# Fitting an antibody to a small sulfur carrier

How does an antibody grip a surface that mixes oily side chains, scattered charges and a glycine-rich tail? Nonpolar groups need a close fit, while polar groups need partners to replace the water they lose. This is the problem posed by our target, the molybdopterin synthase sulfur carrier subunit.

Here is the target: MKILLFGIAKDIAGAPVIQVDAPVAKVAALKEHLYQQYPRLRELKSCMIAVNKVYATDDAALQPDDEIAVIPPVSGG

And here is our starting antibody Fv: VH: QVQLVQSGAEVKKPGASVKVSCKASGYTFTDYILHWVRQAPGQGLEWVGWIEPYLDYSFYAQKFRGRVTMTRDTSISTAYMELSRLRSDDTAVYYCARVLGDYGMDYLAYWGRGTLVTVSS VL: QAVLTQPPSVSGAPGQRVTISCTGSSSNNIEDYDVQWYQQLPGTAPKLLIYGDDERPSGVPDRFSGSKSGTSASLAITGLQAEDEADYYCQSIDENSLEVVFGGGTQLTVL

Predicted structure:
């Protein structure tokens, strides 16, 4: 599963694109996987996931061919 | 010194399309997001969307989804905004703006001079 | 539909302090998102004046300052000068849509 990263999320991961090999069925599971790999992402207050260019909630289902983007929050600090 | 040089003024009829360009210099074009923001005569600022030029990824304001397309040509460091099905209330100055850096994706630090698009019958 | 509310106009005499407010709506709570401020001189593009609620870009005098408390942000201009006469916009992110939103703008007149 290919994940696009923008702004500070890109800097935290060290790349604009990463691969997630783990089977993740929902946005919540994807977020937790990313937080385990990149703990600094958890520190971002409002890190949001876009699926096919639409904001997705934590319970949204993911498909293997979905375009997934980590849209960084505006940081409070 | 970051510069954003925009294309010249356009006059269009309702129902037509317009494509505005924004040529970047003074930095690595693919490193930073570019926003498009418009301003109708005598009115405030209205956000249209942004493009990330390395991945060719765009995110549009809901108001413009279905009518706006943002593209780029990395070989000439140029971003484009195309707006279709024009109507008279699309008359505005269209700005491109680059983010300050990697954090705060909405810190619009460097602005083009704007491109006036006039839609009239 | 998130709209940031600003007063349509403010005025002050040279040397005085003025403040411009920016208030989020119930659907756009600016408490969790940074507020930016832009200065737009007549006939020119906007200029980033304040970012991250209270940070100044290089070249912006320290007589411009930003602050935020709860759902309201404020731009303060001290030592008001004739060249400060411009339109001022606040800007943030709508928490639901992730869209960039601007306030309606405030026209500052220096009397």
């Amino acid at each position: 599963m290919k994940i696009l990263l923008f702004g500070i999320a890109k800097d935290i991961a060290g790349a604009p694109v990463i691969q997630v090999d783990a089977p993740v069925a929902k946005v919540a599971a994807l977020k937790e996987h990313l937080y385990q790999q990149y703990p600094r992402l958890r520190e971002l207050k409002s890190c949001m996931i876009a699926v096919n260019k639409v904001y997705a909630t934590d319970d949204a289902a993911l498909q293997p061919d979905d375009e997934i983007a980590v849209i960084p929050p505006v940081s409070g600090g | 010194q970051v510069q954003l040089v925009q294309s010249g003024a356009e006059v269009k009829k309702p129902g037509a399309s317009v494509k505005v360009s924004c040529k970047a210099s003074g930095y690595t074009f693919t490193d930073y997001i570019l926003h498009w923001v418009r301003q109708a005569p005598g009115q405030g600022l209205e956000w249209v969307g942004w493009i990330e030029p390395y991945l060719d990824y765009s995110f549009y304001a809901q108001k413009f989804r279905g009518r706006v397309t943002m593209t780029r040509d990395t070989s000439i460091s140029t971003a484009y905004m195309e707006l279709s099905r024009l109507r008279s209330d699309d008359t505005a100055v269209y700005y491109c703006a680059r983010v300050l850096g990697d954090y705060g994706m909405d810190y619009l630090a460097y602005w083009g001079r704007g491109t006036l698009v006039t839609v009239s019958s | 539909q998130a709209v940031l509310t600003q007063p349509p106009s403010v005025s002050g005499a040279p040397g005085q302090r003025v403040t411009i407010s920016c208030t989020g709506s119930s659907s756009n709570n600016i408490e969790d998102y940074d507020v930016q401020w832009y200065q737009q001189l007549p006939g020119t593009a906007p200029k980033l004046l304040i970012y991250g609620d209270d940070e100044r870009p290089s070249g912006v005098p320290d007589r411009f300052s930003g602050s935020k408390s709860g759902t309201s942000a404020s731009l303060a201009i001290t030592g008001l000068q004739a060249e400060d006469e411009a339109d001022y916009y606040c800007q943030s992110i709508d928490e639901n849509s992730l869209e960039v939103v601007f306030g309606g703008g405030t026209q500052l007149t220096v009397l």

Numbering runs sequentially along each chain. All the structures and binding effects we discuss are computed rather than measured. Each trial makes a swap in the parent sequence, meaning the best design so far.

## 1. Heavy-chain position 52

We begin with heavy-chain glutamate 52 to tyrosine, which is predicted to be deleterious. The glutamate rests against target Phe6. With tyrosine, the complex has no reliable predicted arrangement, so crowding by the ring is only a guess. We keep glutamate.

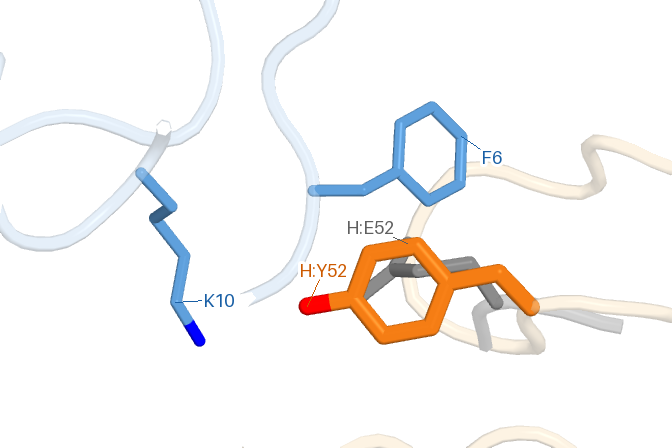
Heavy-chain glutamate 52 (gray) to tyrosine (orange), with target Phe6 and Lys10 in blue. Throughout, dashed lines are the polar contacts of just the one model drawn; the description keeps to bonds found in a majority of the models.

## 2. Heavy-chain position 106

Heavy-chain aspartate 106 to threonine is predicted to be strongly beneficial. Aspartate only grazes target Val74, and threonine holds no steady contact, so the gain may come from removing a charge beside nonpolar surface. Elsewhere, heavy-chain Trp50 reaches target Ile71, while light-chain Tyr33 loses its hydrogen bond to target Ser46. Threonine enters the parent sequence.

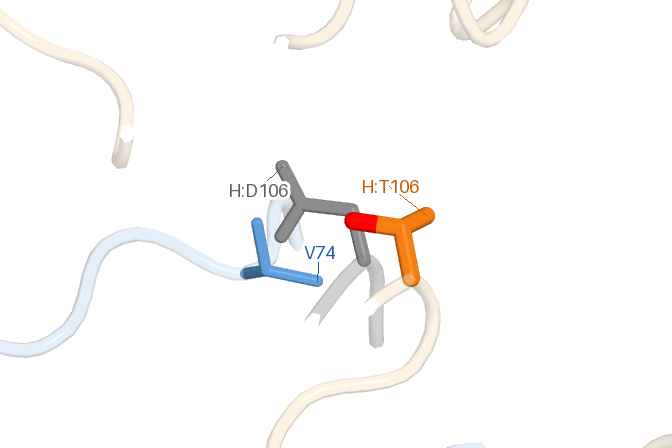
Heavy-chain aspartate 106 to threonine, with target Val74.

## 3. Heavy-chain position 107

Changing heavy-chain tyrosine 107 to aspartate is predicted to be strongly beneficial, and we carry it forward. Tyrosine has no stable partner, whereas aspartate sits against target Ser75 and hydrogen-bonds to the Gly76 backbone.

Along the same loop, CDR-H3, heavy-chain Tyr103, Gly104 and Met105 gain backbone-to-backbone hydrogen bonds with target Ile8, Gly76 and Val74, respectively. A short hydrogen-bond acceptor seems to help loop and tail settle together.

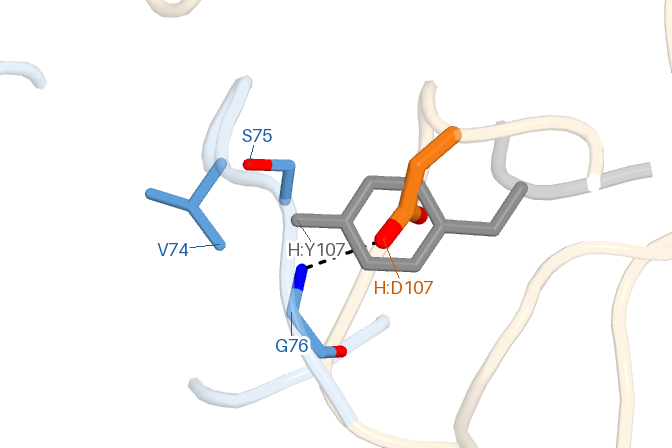
Heavy-chain tyrosine 107 to aspartate, with target Val74, Ser75 and Gly76.

## 4. Heavy-chain position 103

For heavy-chain tyrosine 103 to aspartate, the prediction is neutral. The backbone bond to target Ile8 survives, and aspartate adds a hydrogen bond to the target's Gly77 backbone. However, heavy-chain Gly104 loses its bond to target Gly76. Gains and losses may cancel, and tyrosine stays.

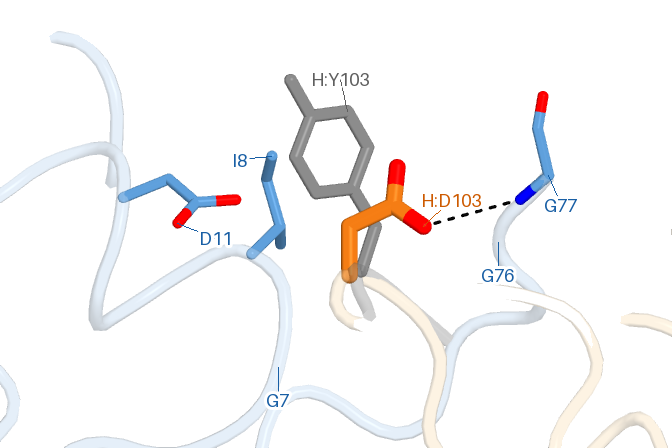
Heavy-chain tyrosine 103 to aspartate, with target Ile8, Gly76 and Gly77.

## 5. Light-chain position 51

Light-chain tyrosine 51 to glutamate, a framework swap, is predicted to be neutral. Contact with target Gly76 gives way to a hydrogen bond with Ser75, and heavy-chain Gly104 loses its backbone bond. This looks like an even trade, and we keep the parent sequence.

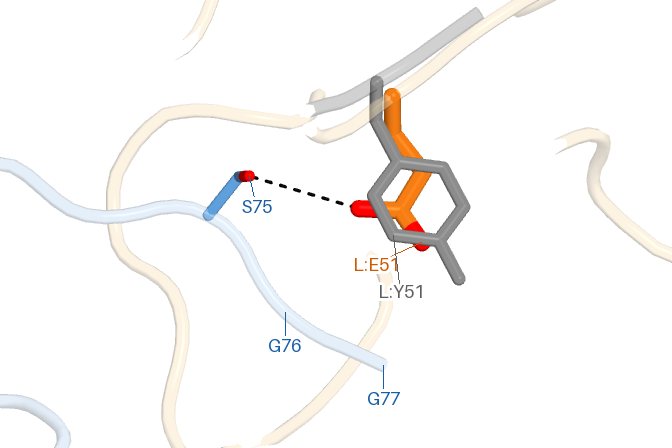
Light-chain tyrosine 51 to glutamate, with target Ser75, Gly76 and Gly77.

## 6. Heavy-chain position 57

In CDR-H2, heavy-chain tyrosine 57 to glutamine is predicted to be strongly deleterious. The ring spans target Leu4, Phe6, Lys53, Glu67 and Ala69. Glutamine retains only Leu4 and Phe6, and the antibody shifts on the target. We keep tyrosine, whose broad, rigid face probably anchors the orientation.

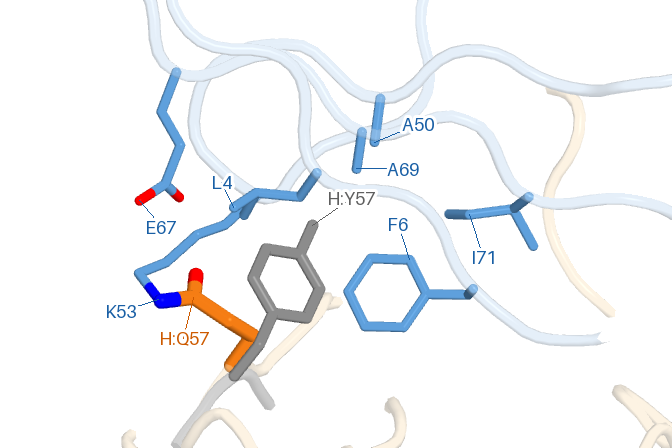
Heavy-chain tyrosine 57 to glutamine, with target Leu4, Phe6, Lys53, Glu67 and Ala69.

## 7. Light-chain position 98

Swapping light-chain leucine 98 to tryptophan is predicted to be deleterious. This CDR-L3 leucine meets target Met48, Tyr55 and Ile71, and tryptophan adds Ser46, Cys47 and Pro73. Yet heavy-chain Met105 loses touch with target Gly7 and Ile71, suggesting that the large ring gains contact at its neighbours' expense. We set it aside.

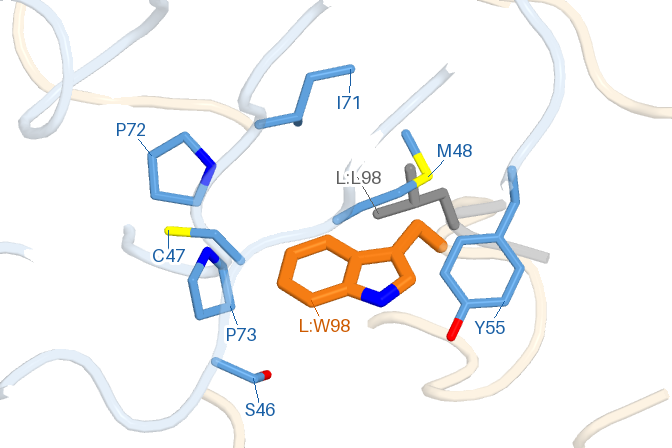
Light-chain leucine 98 to tryptophan, with target Met48, Tyr55, Ile71 and Pro73.

## 8. Light-chain position 96

Light-chain asparagine 96 to tyrosine comes out neutral in the prediction. Either residue merely brushes target Tyr55, so the ring finds little to cover. Heavy-chain Thr106 gains a hydrogen bond to the target's Val74 backbone without evident benefit, and asparagine remains.

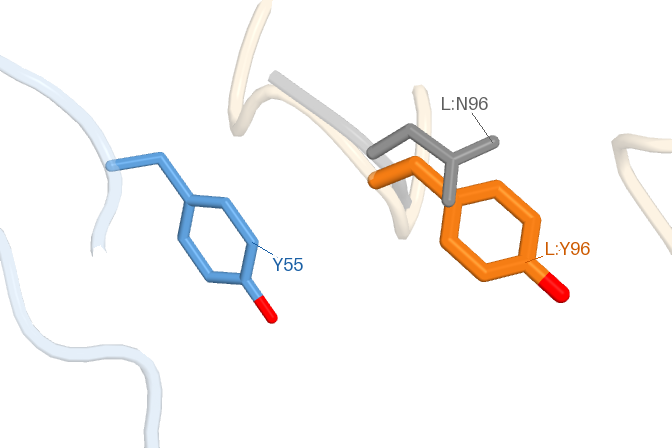
Light-chain asparagine 96 to tyrosine, with target Tyr55.

## 9. Heavy-chain position 31

In CDR-H1, heavy-chain aspartate 31 to alanine is predicted to be neutral. Both residues scarcely reach target Lys10, so removing the charge breaks no salt bridge. The parent sequence stands.

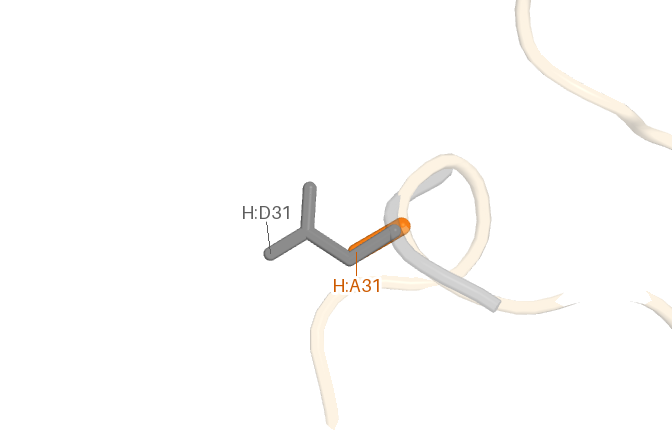
A close view of heavy-chain aspartate 31 to alanine.

## 10. Heavy-chain position 59

The predicted effect of heavy-chain phenylalanine 59 to aspartate is strongly deleterious. Phenylalanine lies against target Lys53 and Val54, while the aspartate variant cannot be placed with confidence. Despite the nearby lysine, this position seems to need nonpolar surface more than an opposite charge. Phenylalanine stays.

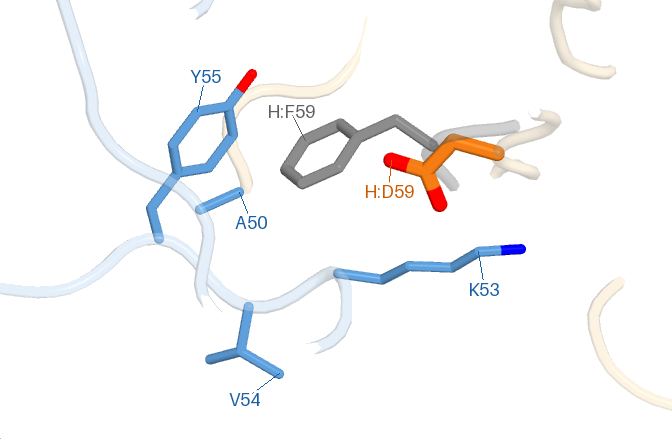
Heavy-chain phenylalanine 59 to aspartate, with target Lys53 and Val54.

## 11. Heavy-chain position 107

Heavy-chain aspartate 107 to glutamine is predicted to be strongly deleterious. Glutamine hydrogen-bonds to target Ser75, but the Gly76 backbone loses its bonds to both this position and heavy-chain Gly104. Since tyrosine also does poorly here, hydrogen-bonding ability alone seems insufficient. We retain aspartate, whose short reach, charge or both may matter.

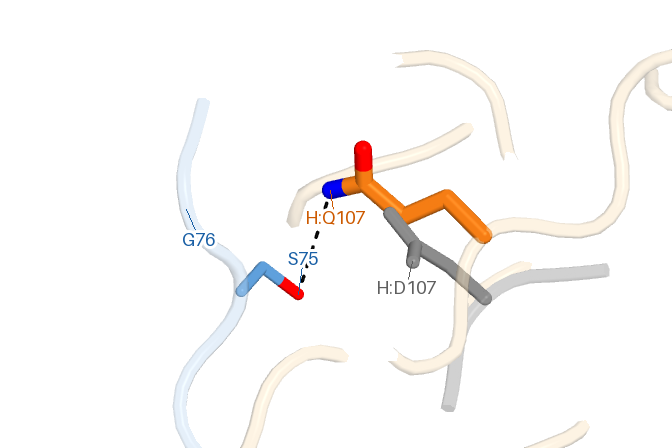
Heavy-chain aspartate 107 to glutamine, with target Ser75 and Gly76.

## 12. Heavy-chain position 104

With heavy-chain glycine 104 to lysine, the predicted effect is deleterious. Glycine bonds backbone to backbone with target Gly76, while lysine only skims Val74. Heavy-chain Met105 and Asp107 also lose their hydrogen bonds to the tail. We keep glycine, which probably allows a close approach that a long side chain obstructs.

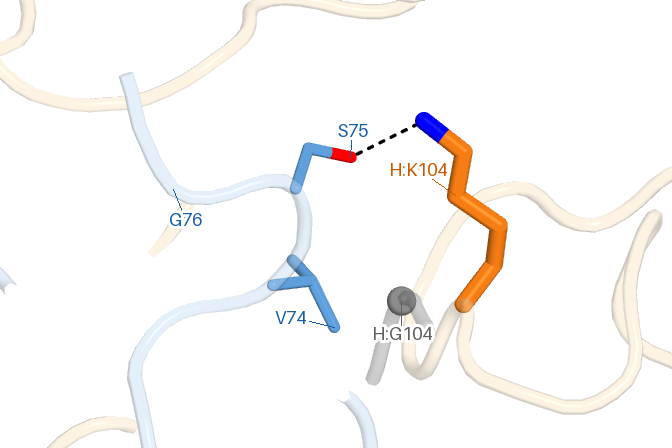
Heavy-chain glycine 104 to lysine, with target Val74, Ser75 and Gly76.

## 13. Heavy-chain position 55

Heavy-chain leucine 55 to serine is predicted to be neutral. Leucine covers target Leu4, Phe6 and Pro16, whereas serine hardly reaches Phe6. Polar contacts may compensate: heavy-chain Glu52 gains a salt bridge to target Lys10, and heavy-chain Thr106 bonds to the target's Val74 backbone. Leucine remains.

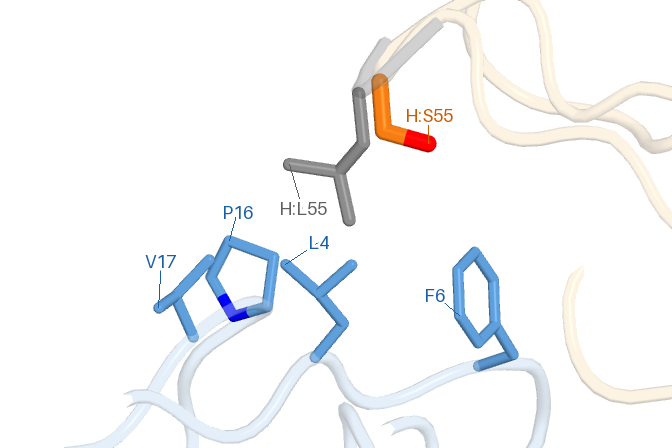
Heavy-chain leucine 55 to serine, with target Leu4, Phe6 and Pro16.

## 14. Heavy-chain position 58

The prediction for heavy-chain serine 58 to threonine is neutral. Each makes only glancing contact with target Lys53, so the added methyl group has little to do. Heavy-chain Met105 loses some packing at no apparent cost. We stay with serine.

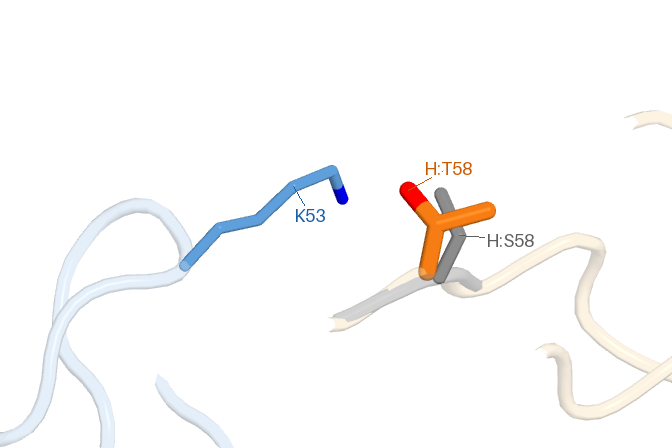
Heavy-chain serine 58 to threonine, with target Lys53.

## 15. Light-chain position 98

Changing light-chain leucine 98 to valine is predicted to be neutral. Though shorter, valine still reaches target Met48, Tyr55 and Ile71, apparently doing the same nonpolar job. The parent sequence is unchanged.

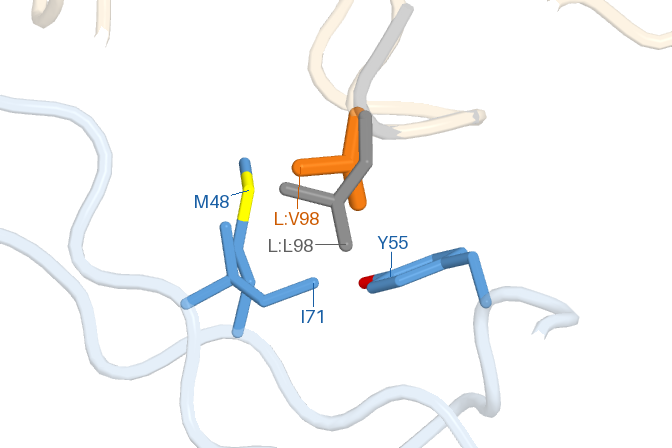
Light-chain leucine 98 to valine, with target Met48, Tyr55 and Ile71.

## 16. Light-chain position 97

Next door, light-chain serine 97 to isoleucine has a neutral predicted effect. Both sit at the fringe of target Tyr55, where the extra hydrocarbon probably buries little surface. We leave serine in place.

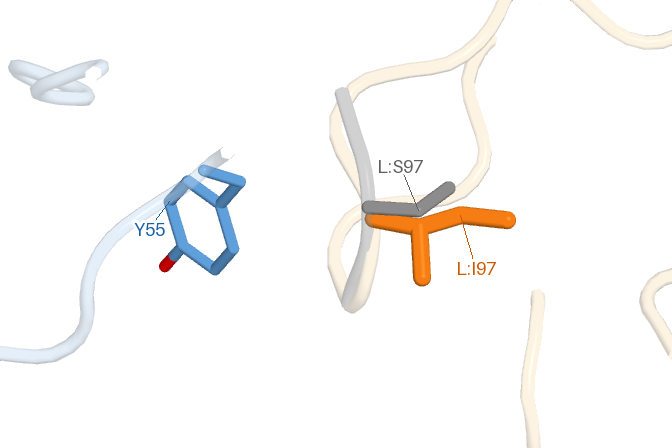
Light-chain serine 97 to isoleucine, with target Tyr55.

## 17. Light-chain position 98

Light-chain leucine 98 to alanine is predicted to be beneficial, and it joins the parent sequence. Alanine keeps contact with target Met48 and Tyr55 but releases Ile71, while heavy-chain Phe59 gains target Ala50 and Ile71.

Perhaps the small side chain makes room for the heavy chain to seat itself. That would fit the series: tryptophan crowds the site, while valine still occupies leucine's place against target Ile71.

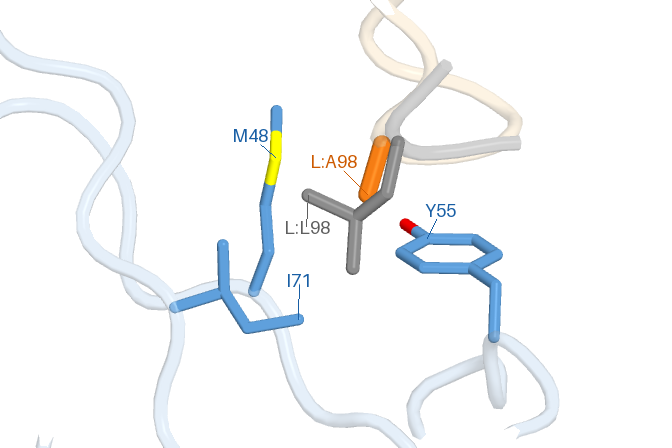
Light-chain leucine 98 to alanine, with target Met48, Tyr55 and Ile71.

## 18. Heavy-chain position 54

Heavy-chain tyrosine 54 to glutamate is predicted to be neutral. A faint contact with target Pro16 gives way to a salt bridge with Lys10. The attraction may only repay the cost of taking water from the charges, and we keep tyrosine.

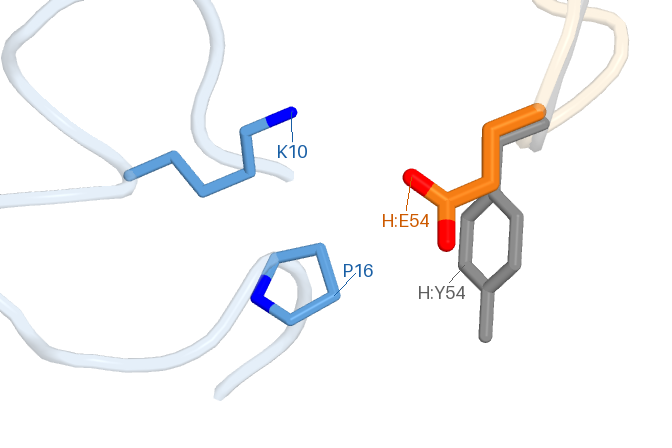
Heavy-chain tyrosine 54 to glutamate, with target Lys10 and Pro16.

## What this target wants from a binder

The best design in the series combines heavy-chain Thr106 and Asp107 with light-chain Ala98. Its modelled interface is confident and ranks far above that of the starting design.

Here is its sequence: VH: QVQLVQSGAEVKKPGASVKVSCKASGYTFTDYILHWVRQAPGQGLEWVGWIEPYLDYSFYAQKFRGRVTMTRDTSISTAYMELSRLRSDDTAVYYCARVLGDYGMTDLAYWGRGTLVTVSS VL: QAVLTQPPSVSGAPGQRVTISCTGSSSNNIEDYDVQWYQQLPGTAPKLLIYGDDERPSGVPDRFSGSKSGTSASLAITGLQAEDEADYYCQSIDENSAEVVFGGGTQLTVL

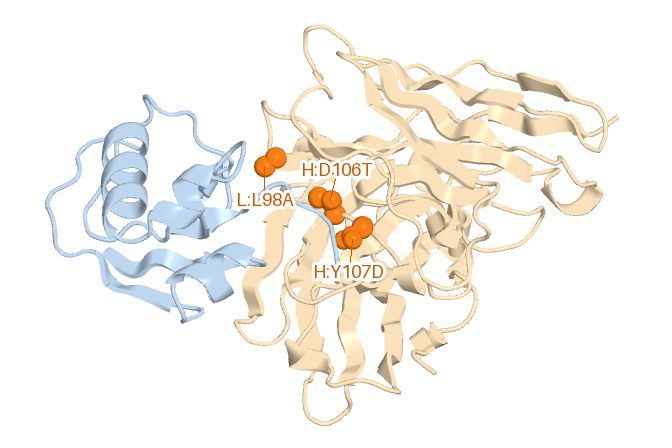
The final complex, with the target pale blue, the antibody pale orange and side chains that differ from the start as orange spheres.

Over the target's strands, the predictions favor aromatic side chains: heavy-chain Tyr57 across target Leu4, Phe6 and Ala69, and heavy-chain Phe59 against target Ala50, Lys53 and Ile71. Heavy-chain Trp50 and Met105 also cover target Phe6, though neither is varied here. Beside target Met48 and Tyr55, light-chain position 98 does best with little more than a methyl group.

At the target's tail, the predictions favor backbone hydrogen bonding, supported on the heavy chain by glycine at 104, uncharged threonine at 106 and a short carboxylate at 107.

On the heavy chain, they argue against tyrosine at 52, glutamine at 57, aspartate at 59 or 106, lysine at 104, and the longer tyrosine or glutamine at 107. On the light chain, they disfavor a bulky ring at 98. Extra hydrocarbon or a salt bridge at the rim changes little, so the predicted preference is for an uncrowded aromatic core beside a loop that closely follows the target's tail.